Side-chain substitutions in a minibinder against an IrrE N-terminal-like protein

The starting design is a helical minibinder of 69 residues, set against an IrrE N-terminal-like domain-containing protein from Gammaproteobacteria. All structures here are computed, and every effect on binding is a prediction drawn from them, with nothing measured.

Target sequence: MKHRKLGNKVTPLSRDKIKMQANRLRNVLGIAKPEVDVCRLLDIFMEYEIASYEVVEDDELGEEEAVTYPDEGRIVIKQSIYDGAAAGDGHCRFTIAHEFGHLFLHKNQIHHSYARNRREHKVFEDSEWQADEFASAFLIDDTLINASDDIQSVAEKFGVSRTAAGMKLKKIR

Starting binder sequence: KKELLKKYVAENDYDQIISLIDDDDDDDDEIASLIDENIDDRSILRHLFIYYLSKGNIELAKFLLRKLK

Predicted complex (target, then binder):
Amino acid sequence: MKHRKLGNKVTPLSRDKIKMQANRLRNVLGIAKPEVDVCRLLDIFMEYEIASYEVVEDDELGEEEAVTYPDEGRIVIKQSIYDGAAAGDGHCRFTIAHEFGHLFLHKNQIHHSYARNRREHKVFEDSEWQADEFASAFLIDDTLINASDDIQSVAEKFGVSRTAAGMKLKKIR
Amino acid sequence: KKELLKKYVAENDYDQIISLIDDDDDDDDEIASLIDENIDDRSILRHLFIYYLSKGNIELAKFLLRKLK
């Protein structure tokens, strides 16, 4: 069970719309294999100038594992997170995919972020919830989940944590 | 239409650019031609890529990705 920190208020998106966007991105990028190589995608995004990224010493980001500036098209990632993702760690890979969610879903949201009163907002309006939903849908193509799959086989097939696999299976079953 | 598009491209006015080029009656090839002929700015191309991706137009999104290369 993951506790999601409160994000910014953004344009609302349903889980289904976020899944459609993740599937569209995977299709456009030609990703056919179950395990998504998020580190290679960082390089592809930089090559096509979709987004730049930089890897920084862990203490440069404090409590944040990574940060995205969607309107700048810029992602900053802790060294430990990047190295973990390159080594196949499910949490680190999820953290990077979460930043892709900010990149693709949260451009032009400045009007919402100016709300200094920190208005209460719904889950479908929360940027961190949306980024988590994007990461889950992007890393776990549920069209590749068979009826016989369980938490362990989903985690292995898609290279995600057992927690992420369990949460995904709970949503579709 | 071309003069107005030149103005909005120079201003990076994404909403007005989309209003001019994204005609519901045009097919993807016609829209792609208009982009090819009038838009080289990479920040505009990136914005259009994200726009057509969000609209579900996979063919234009792929075209824009190739143009960004």

The binder meets the target with its fourth and fifth helices. Binder F49, L53, I58 and K62 gather around V28 on a target helix, and L53 also touches target Q21, R24 and L25. Binder S54 forms a backbone hydrogen bond with target R24. Binder L65 rests against target Y48 and I50, and K69 against Y48. Along a target loop, binder R42 forms a salt bridge with E49, while R46 hydrogen-bonds to the E49 backbone and lies against I50. Binder R46 and H47 are both near target K107.

All substitutions are in the binder. Each variant is made from and compared with the parent, the best design up to that point, which at first is the starting design.

The combination L53→H, S54→L and K62→G gives a large predicted loss. The model cannot place this variant reliably, so only the old contacts offer clues. Histidine is more polar than the leucine that lay against target L25 and V28, and glycine removes the side chain that touched V28 from position 62. Any of the substitutions could be responsible.

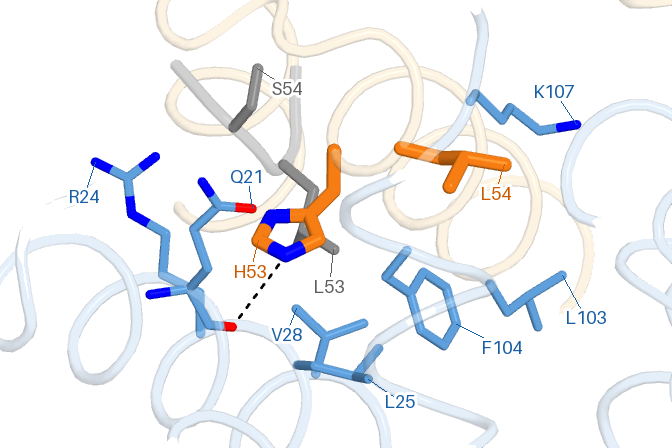
L53→H and S54→L near target R24, L25 and V28, with old side chains in gray, new ones in orange and target residues in blue. These views use one predicted model apiece and draw its polar contacts as dashes; the text follows the consensus of the predictions, so the two can differ.

With F49→H, L53→W and K62→R, the design is far less likely to bind, by the model. All three original residues touched target V28, and the variant has no dependable placement. A polar ring at 49 may suit this nonpolar surface poorly, or tryptophan may be too bulky at 53.

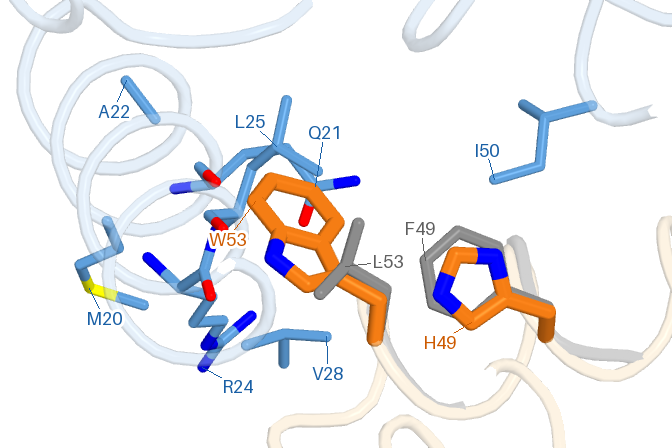
L53→W and F49→H, laid onto the parent's pose, near target R24, L25 and V28.

Together, R42→K and L68→M are predicted to stabilize the complex. Lysine still lies against target E49, although the salt bridge is absent from this model. In helix 5, leucine only grazed target Y48 and I50, whereas the longer, flexible methionine settles against I50. That added nonpolar contact is a plausible cause, but neither substitution is tested alone. This variant becomes the parent.

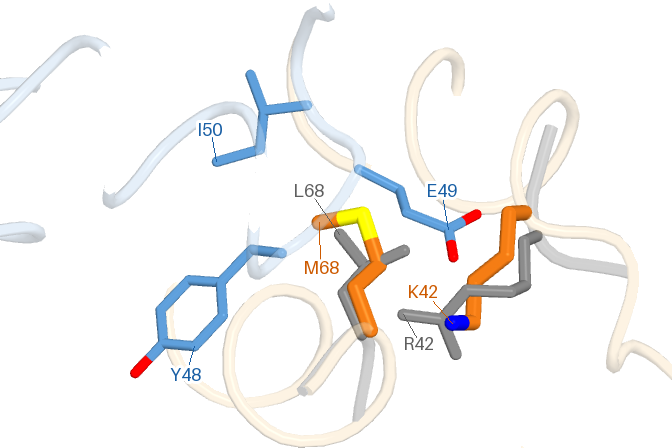
R42→K and L68→M beside target Y48, E49 and I50.

K69→Y, at the binder's C-terminus, makes a poorer predicted binder. Lysine and tyrosine both rest against target Y48, so the ring finds no new partner. The contacts do not explain the loss, and K69 stays.

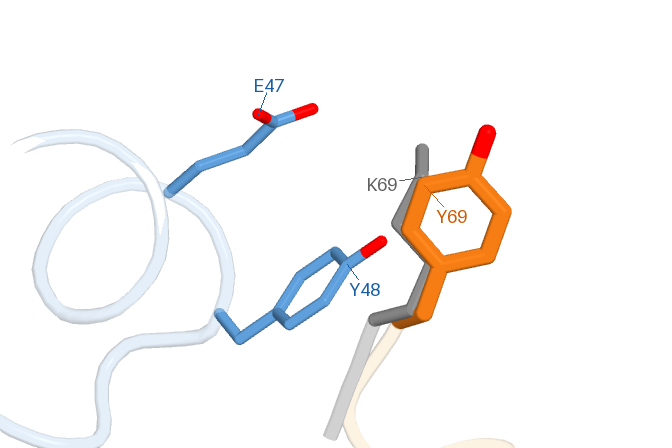
K69→Y beside target E47 and Y48.

Combining F49→E, K62→I and L65→M is predicted to destabilize the complex severely, and no trustworthy arrangement emerges. Glutamate puts a charge where phenylalanine covered target V28, and burying an unpaired charge is usually costly. The changes at 62, also beside V28, and at 65, beside target Y48 and I50, may contribute too.

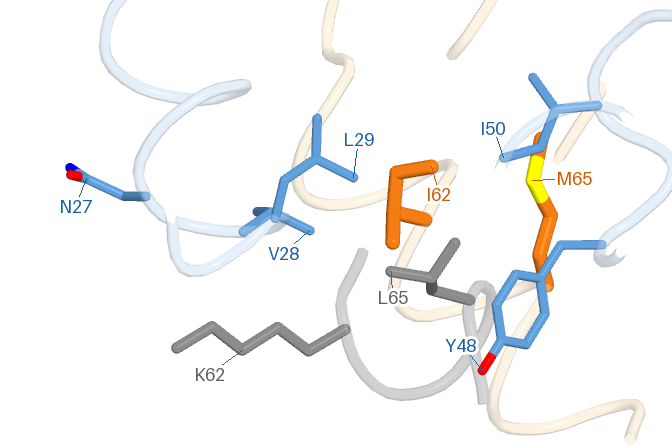
L65→M and K62→I near target V28, Y48 and I50.

A61→T, in helix 5, brings a predicted gain. Alanine scarcely reached target V28, while the branched threonine makes real contact, probably filling a small gap. Nearby, binder F49 gains contact with target I50, and L53 loses its contact with V28. As the only substitution, T61 can take the credit, and it joins the parent.

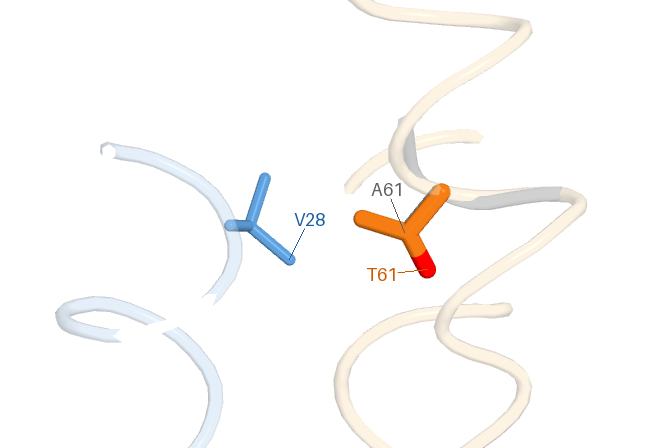
A61→T next to target V28.

The variant with R46→Q, S54→G and K67→R is a much poorer predicted binder. In the current parent, R46 lies against target I50 and hydrogen-bonds to the backbone of both I50 and P70. Glutamine keeps the bond to I50 but loses the P70 bond and the packing. Glycine at 54 preserves its backbone bond to target R24, though binder L53 loses its own. Position 67 has no consistent contact either way.

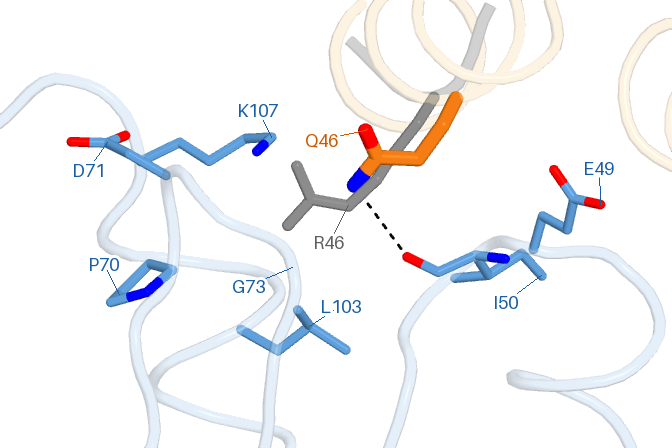
R46→Q among target I50, P70 and K107.

Pairing A32→K with R46→Q also produces a large predicted loss. Position 32, in helix 3, makes no lasting contact with the target. Glutamine now keeps both its packing and its bond with target I50, and binder I50 gains contact with target K107, but the bond to P70 is again missing.

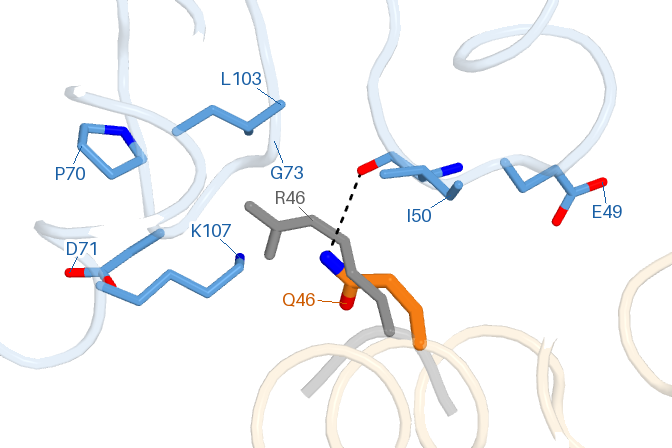
R46→Q near target E49, I50 and P70.

D15→S, F49→Q and L53→G leave the design much less likely to bind, by the model, and its position on the target is uncertain. D15 only brushed target N108. The likelier cause lies in helix 4, where a polar amide replaces the ring against target V28 and I50, and glycine strips away the side chain against R24 and L25.

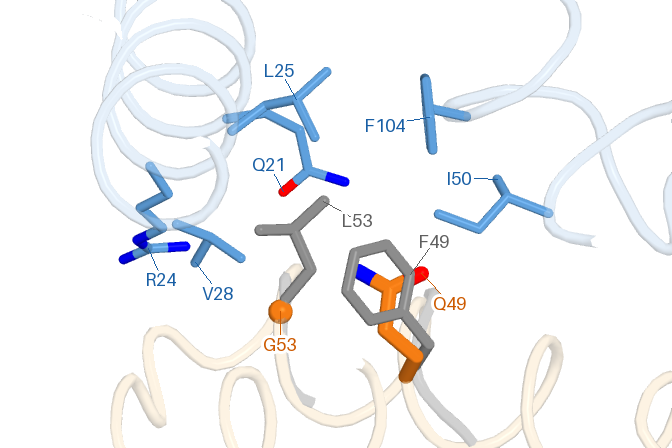
L53→G and F49→Q, laid onto the parent's pose, near target L25, V28, I50 and F104.

A large predicted loss follows from Q16→K with R46→Q. Position 16, in helix 2, has no regular target partner before or after. Glutamine holds on to target I50 without bonding to P70. Binder I50 again meets target K107, and L53 loses its backbone bond to target R24.

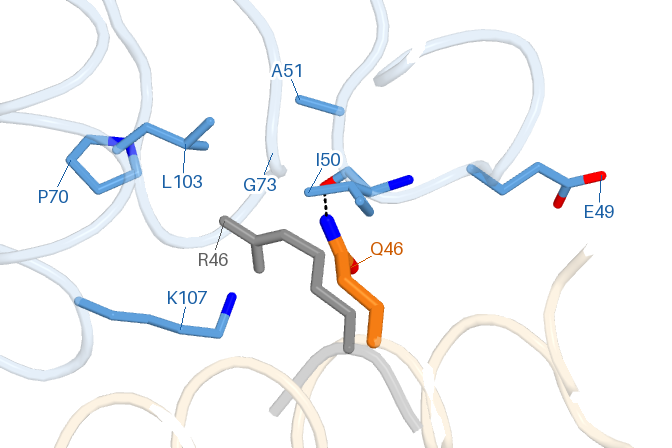
R46→Q near target I50, A51 and P70.

R46→Q with S54→G is predicted to destabilize the complex greatly. The bond from position 54 to target R24 survives, as a backbone bond can without a side chain. Once more the bond to target P70 disappears, and the new contact between binder I50 and target K107 evidently does not compensate.

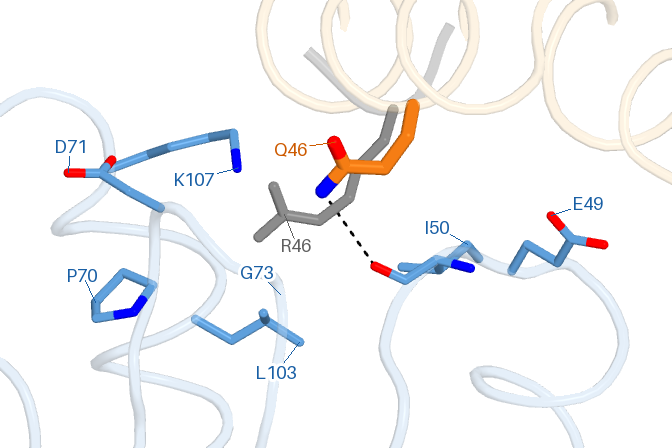
R46→Q near target I50, P70 and D71.

On its own, R46→Q gives a large predicted loss, so it suffices to account for the other variants that contain it. Glutamine retains only its bond to the target I50 backbone. The salt bridge that binder K42 makes with target E49 in this parent is lost, as is the L53 bond to target R24, while binder I50 and L65 gain contacts with target K107 and V28, respectively. Arginine's reach and its several hydrogen-bond donors seem to outweigh any repulsion from the nearby K107.

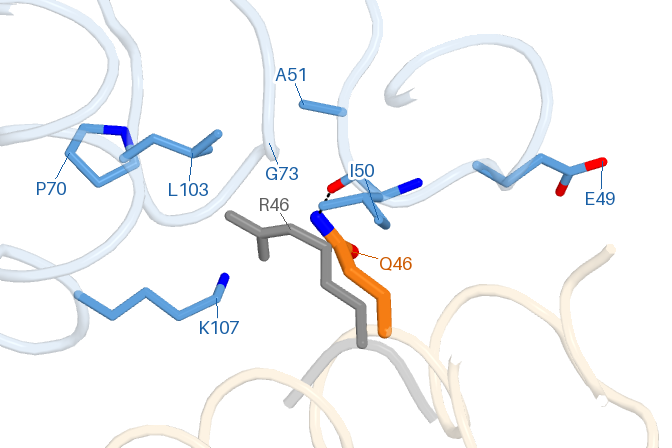
R46→Q alone, near target I50, P70 and K107.

R46→H yields a far poorer predicted binder, which the model cannot dock with any certainty. Histidine, like glutamine, is shorter than arginine and mostly uncharged, so it probably cannot span the backbone of target I50 and P70 either. The parent keeps R46.

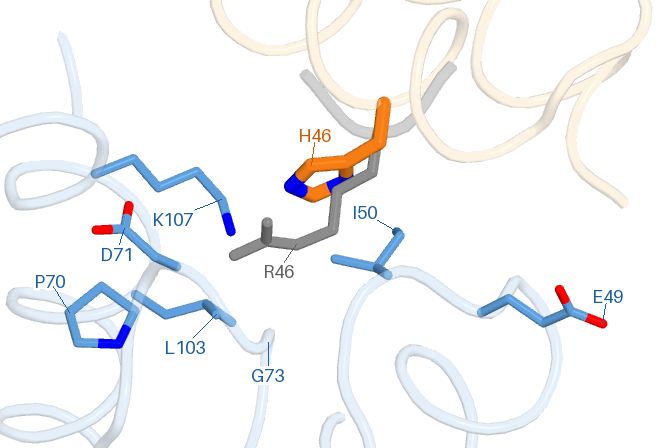
R46→H near target I50, P70 and K107.

The set Q16→K, S54→G and L65→Y makes the design more likely to bind, by the model. Leucine at 65 touched only target Y48 in the parent, whereas tyrosine spreads across V28, L29, Y48 and I50. Binder F49 gains target L25, L53 gains F104, and I58 shifts from R24 and V28 to N27. K16 stays clear of the target, and G54 keeps the backbone bond to R24. The broad aromatic contact is the most plausible source of the gain, though it is not isolated. All three substitutions pass into the parent.

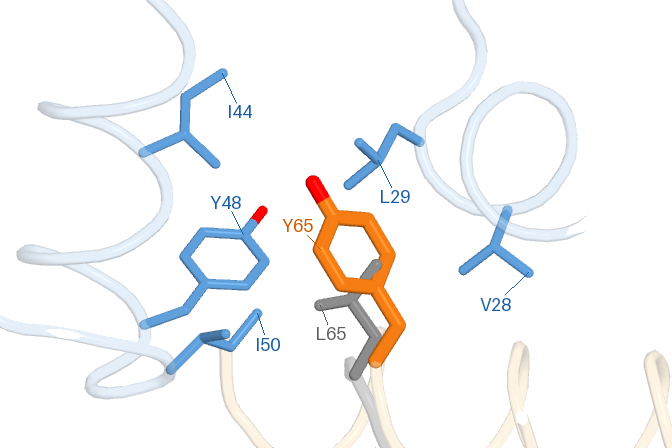
L65→Y among target V28, L29, Y48 and I50.

D40→S with R66→E leaves predicted binding essentially unchanged. Neither the loop position 40 nor the helix 5 position 66 engages the target consistently, which may be why the altered charges matter so little. The parent is retained.

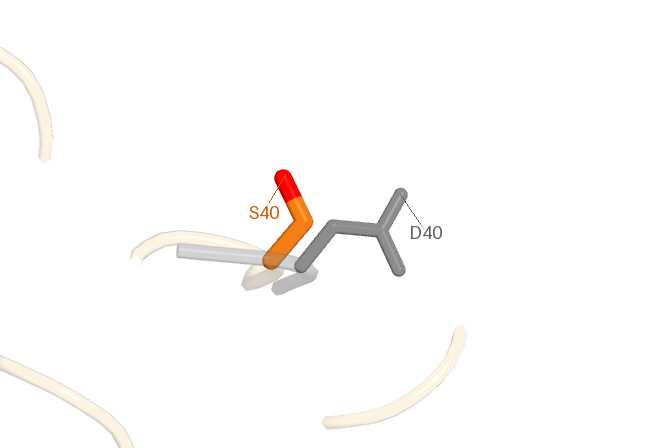
D40→S, with no target residue close enough to be drawn.

Introducing K42→R and G56→Q causes a large predicted loss. Arginine stays against target E49 but lacks the salt bridge that lysine made. In the loop after helix 4, glycine hardly touched target R24, while glutamine hydrogen-bonds to it and contacts M20. However, binder L53 and G54 both lose their backbone bonds to R24. The new side chain may displace that arginine, although the two substitutions cannot be separated.

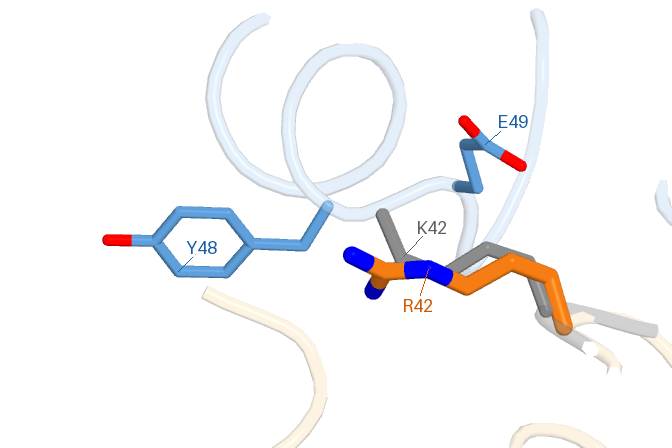
K42→R beside target Y48 and E49.

F49→I together with L53→R is predicted to destabilize the complex heavily, leaving no reliable model of the interface. Isoleucine is smaller than the ring that covered target L25, V28, I50 and F104. Arginine brings a positive charge next to target R24, where leucine also lay against the nonpolar L25 and F104. Either could spoil the fit.

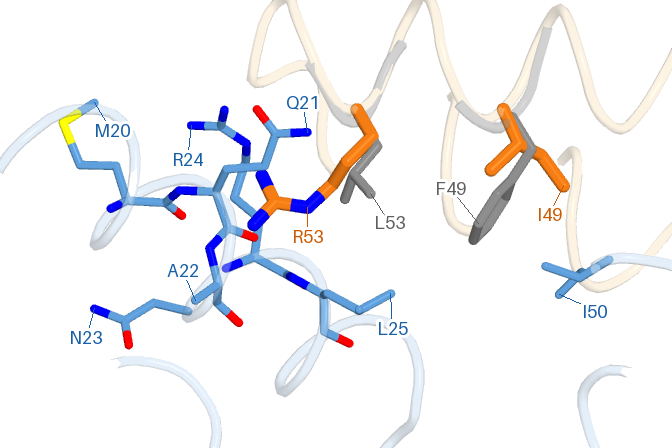
L53→R and F49→I, laid onto the parent's pose, near target R24, L25 and I50.

The best design overall carries Q16→K, R42→K, S54→G, A61→T, L65→Y and L68→M. It is a far better predicted binder than the starting design, and its interface is modeled with confidence.

Final binder sequence: KKELLKKYVAENDYDKIISLIDDDDDDDDEIASLIDENIDDKSILRHLFIYYLGKGNIELTKFLYRKMK

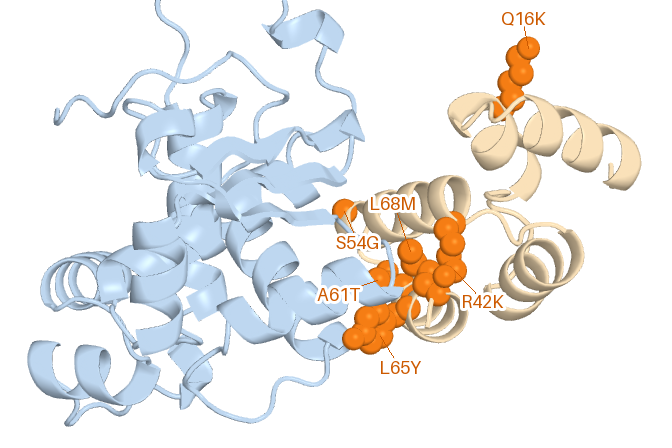
The final complex, with the target in pale blue, the binder in pale orange and the side chains that differ from the start as orange spheres.

Against this target, the predictions favor close coverage of the nonpolar surface formed by L25, V28, L29, Y48, I50 and F104. Binder F49 and L53 sit at its center. Every variant that replaces either is a far poorer predicted binder, though always with other substitutions present, so polar, charged or very differently sized residues look risky there. Around them, the model prefers a small branched residue such as threonine at 61, and its best design has a broad aromatic ring at 65 and a flexible nonpolar chain at 68.

At the polar edges, the predictions favor arginine at 46 over glutamine or histidine, even though its backbone hydrogen bonds do not appear in the final model, and lysine over tyrosine at 69. They also support, less directly, lysine at 42 facing target E49 and a glycine at 56 that leaves the backbone of binder residues 53 and 54 free to bond with target R24. An added contact is best avoided if it costs those already holding the modeled interface together.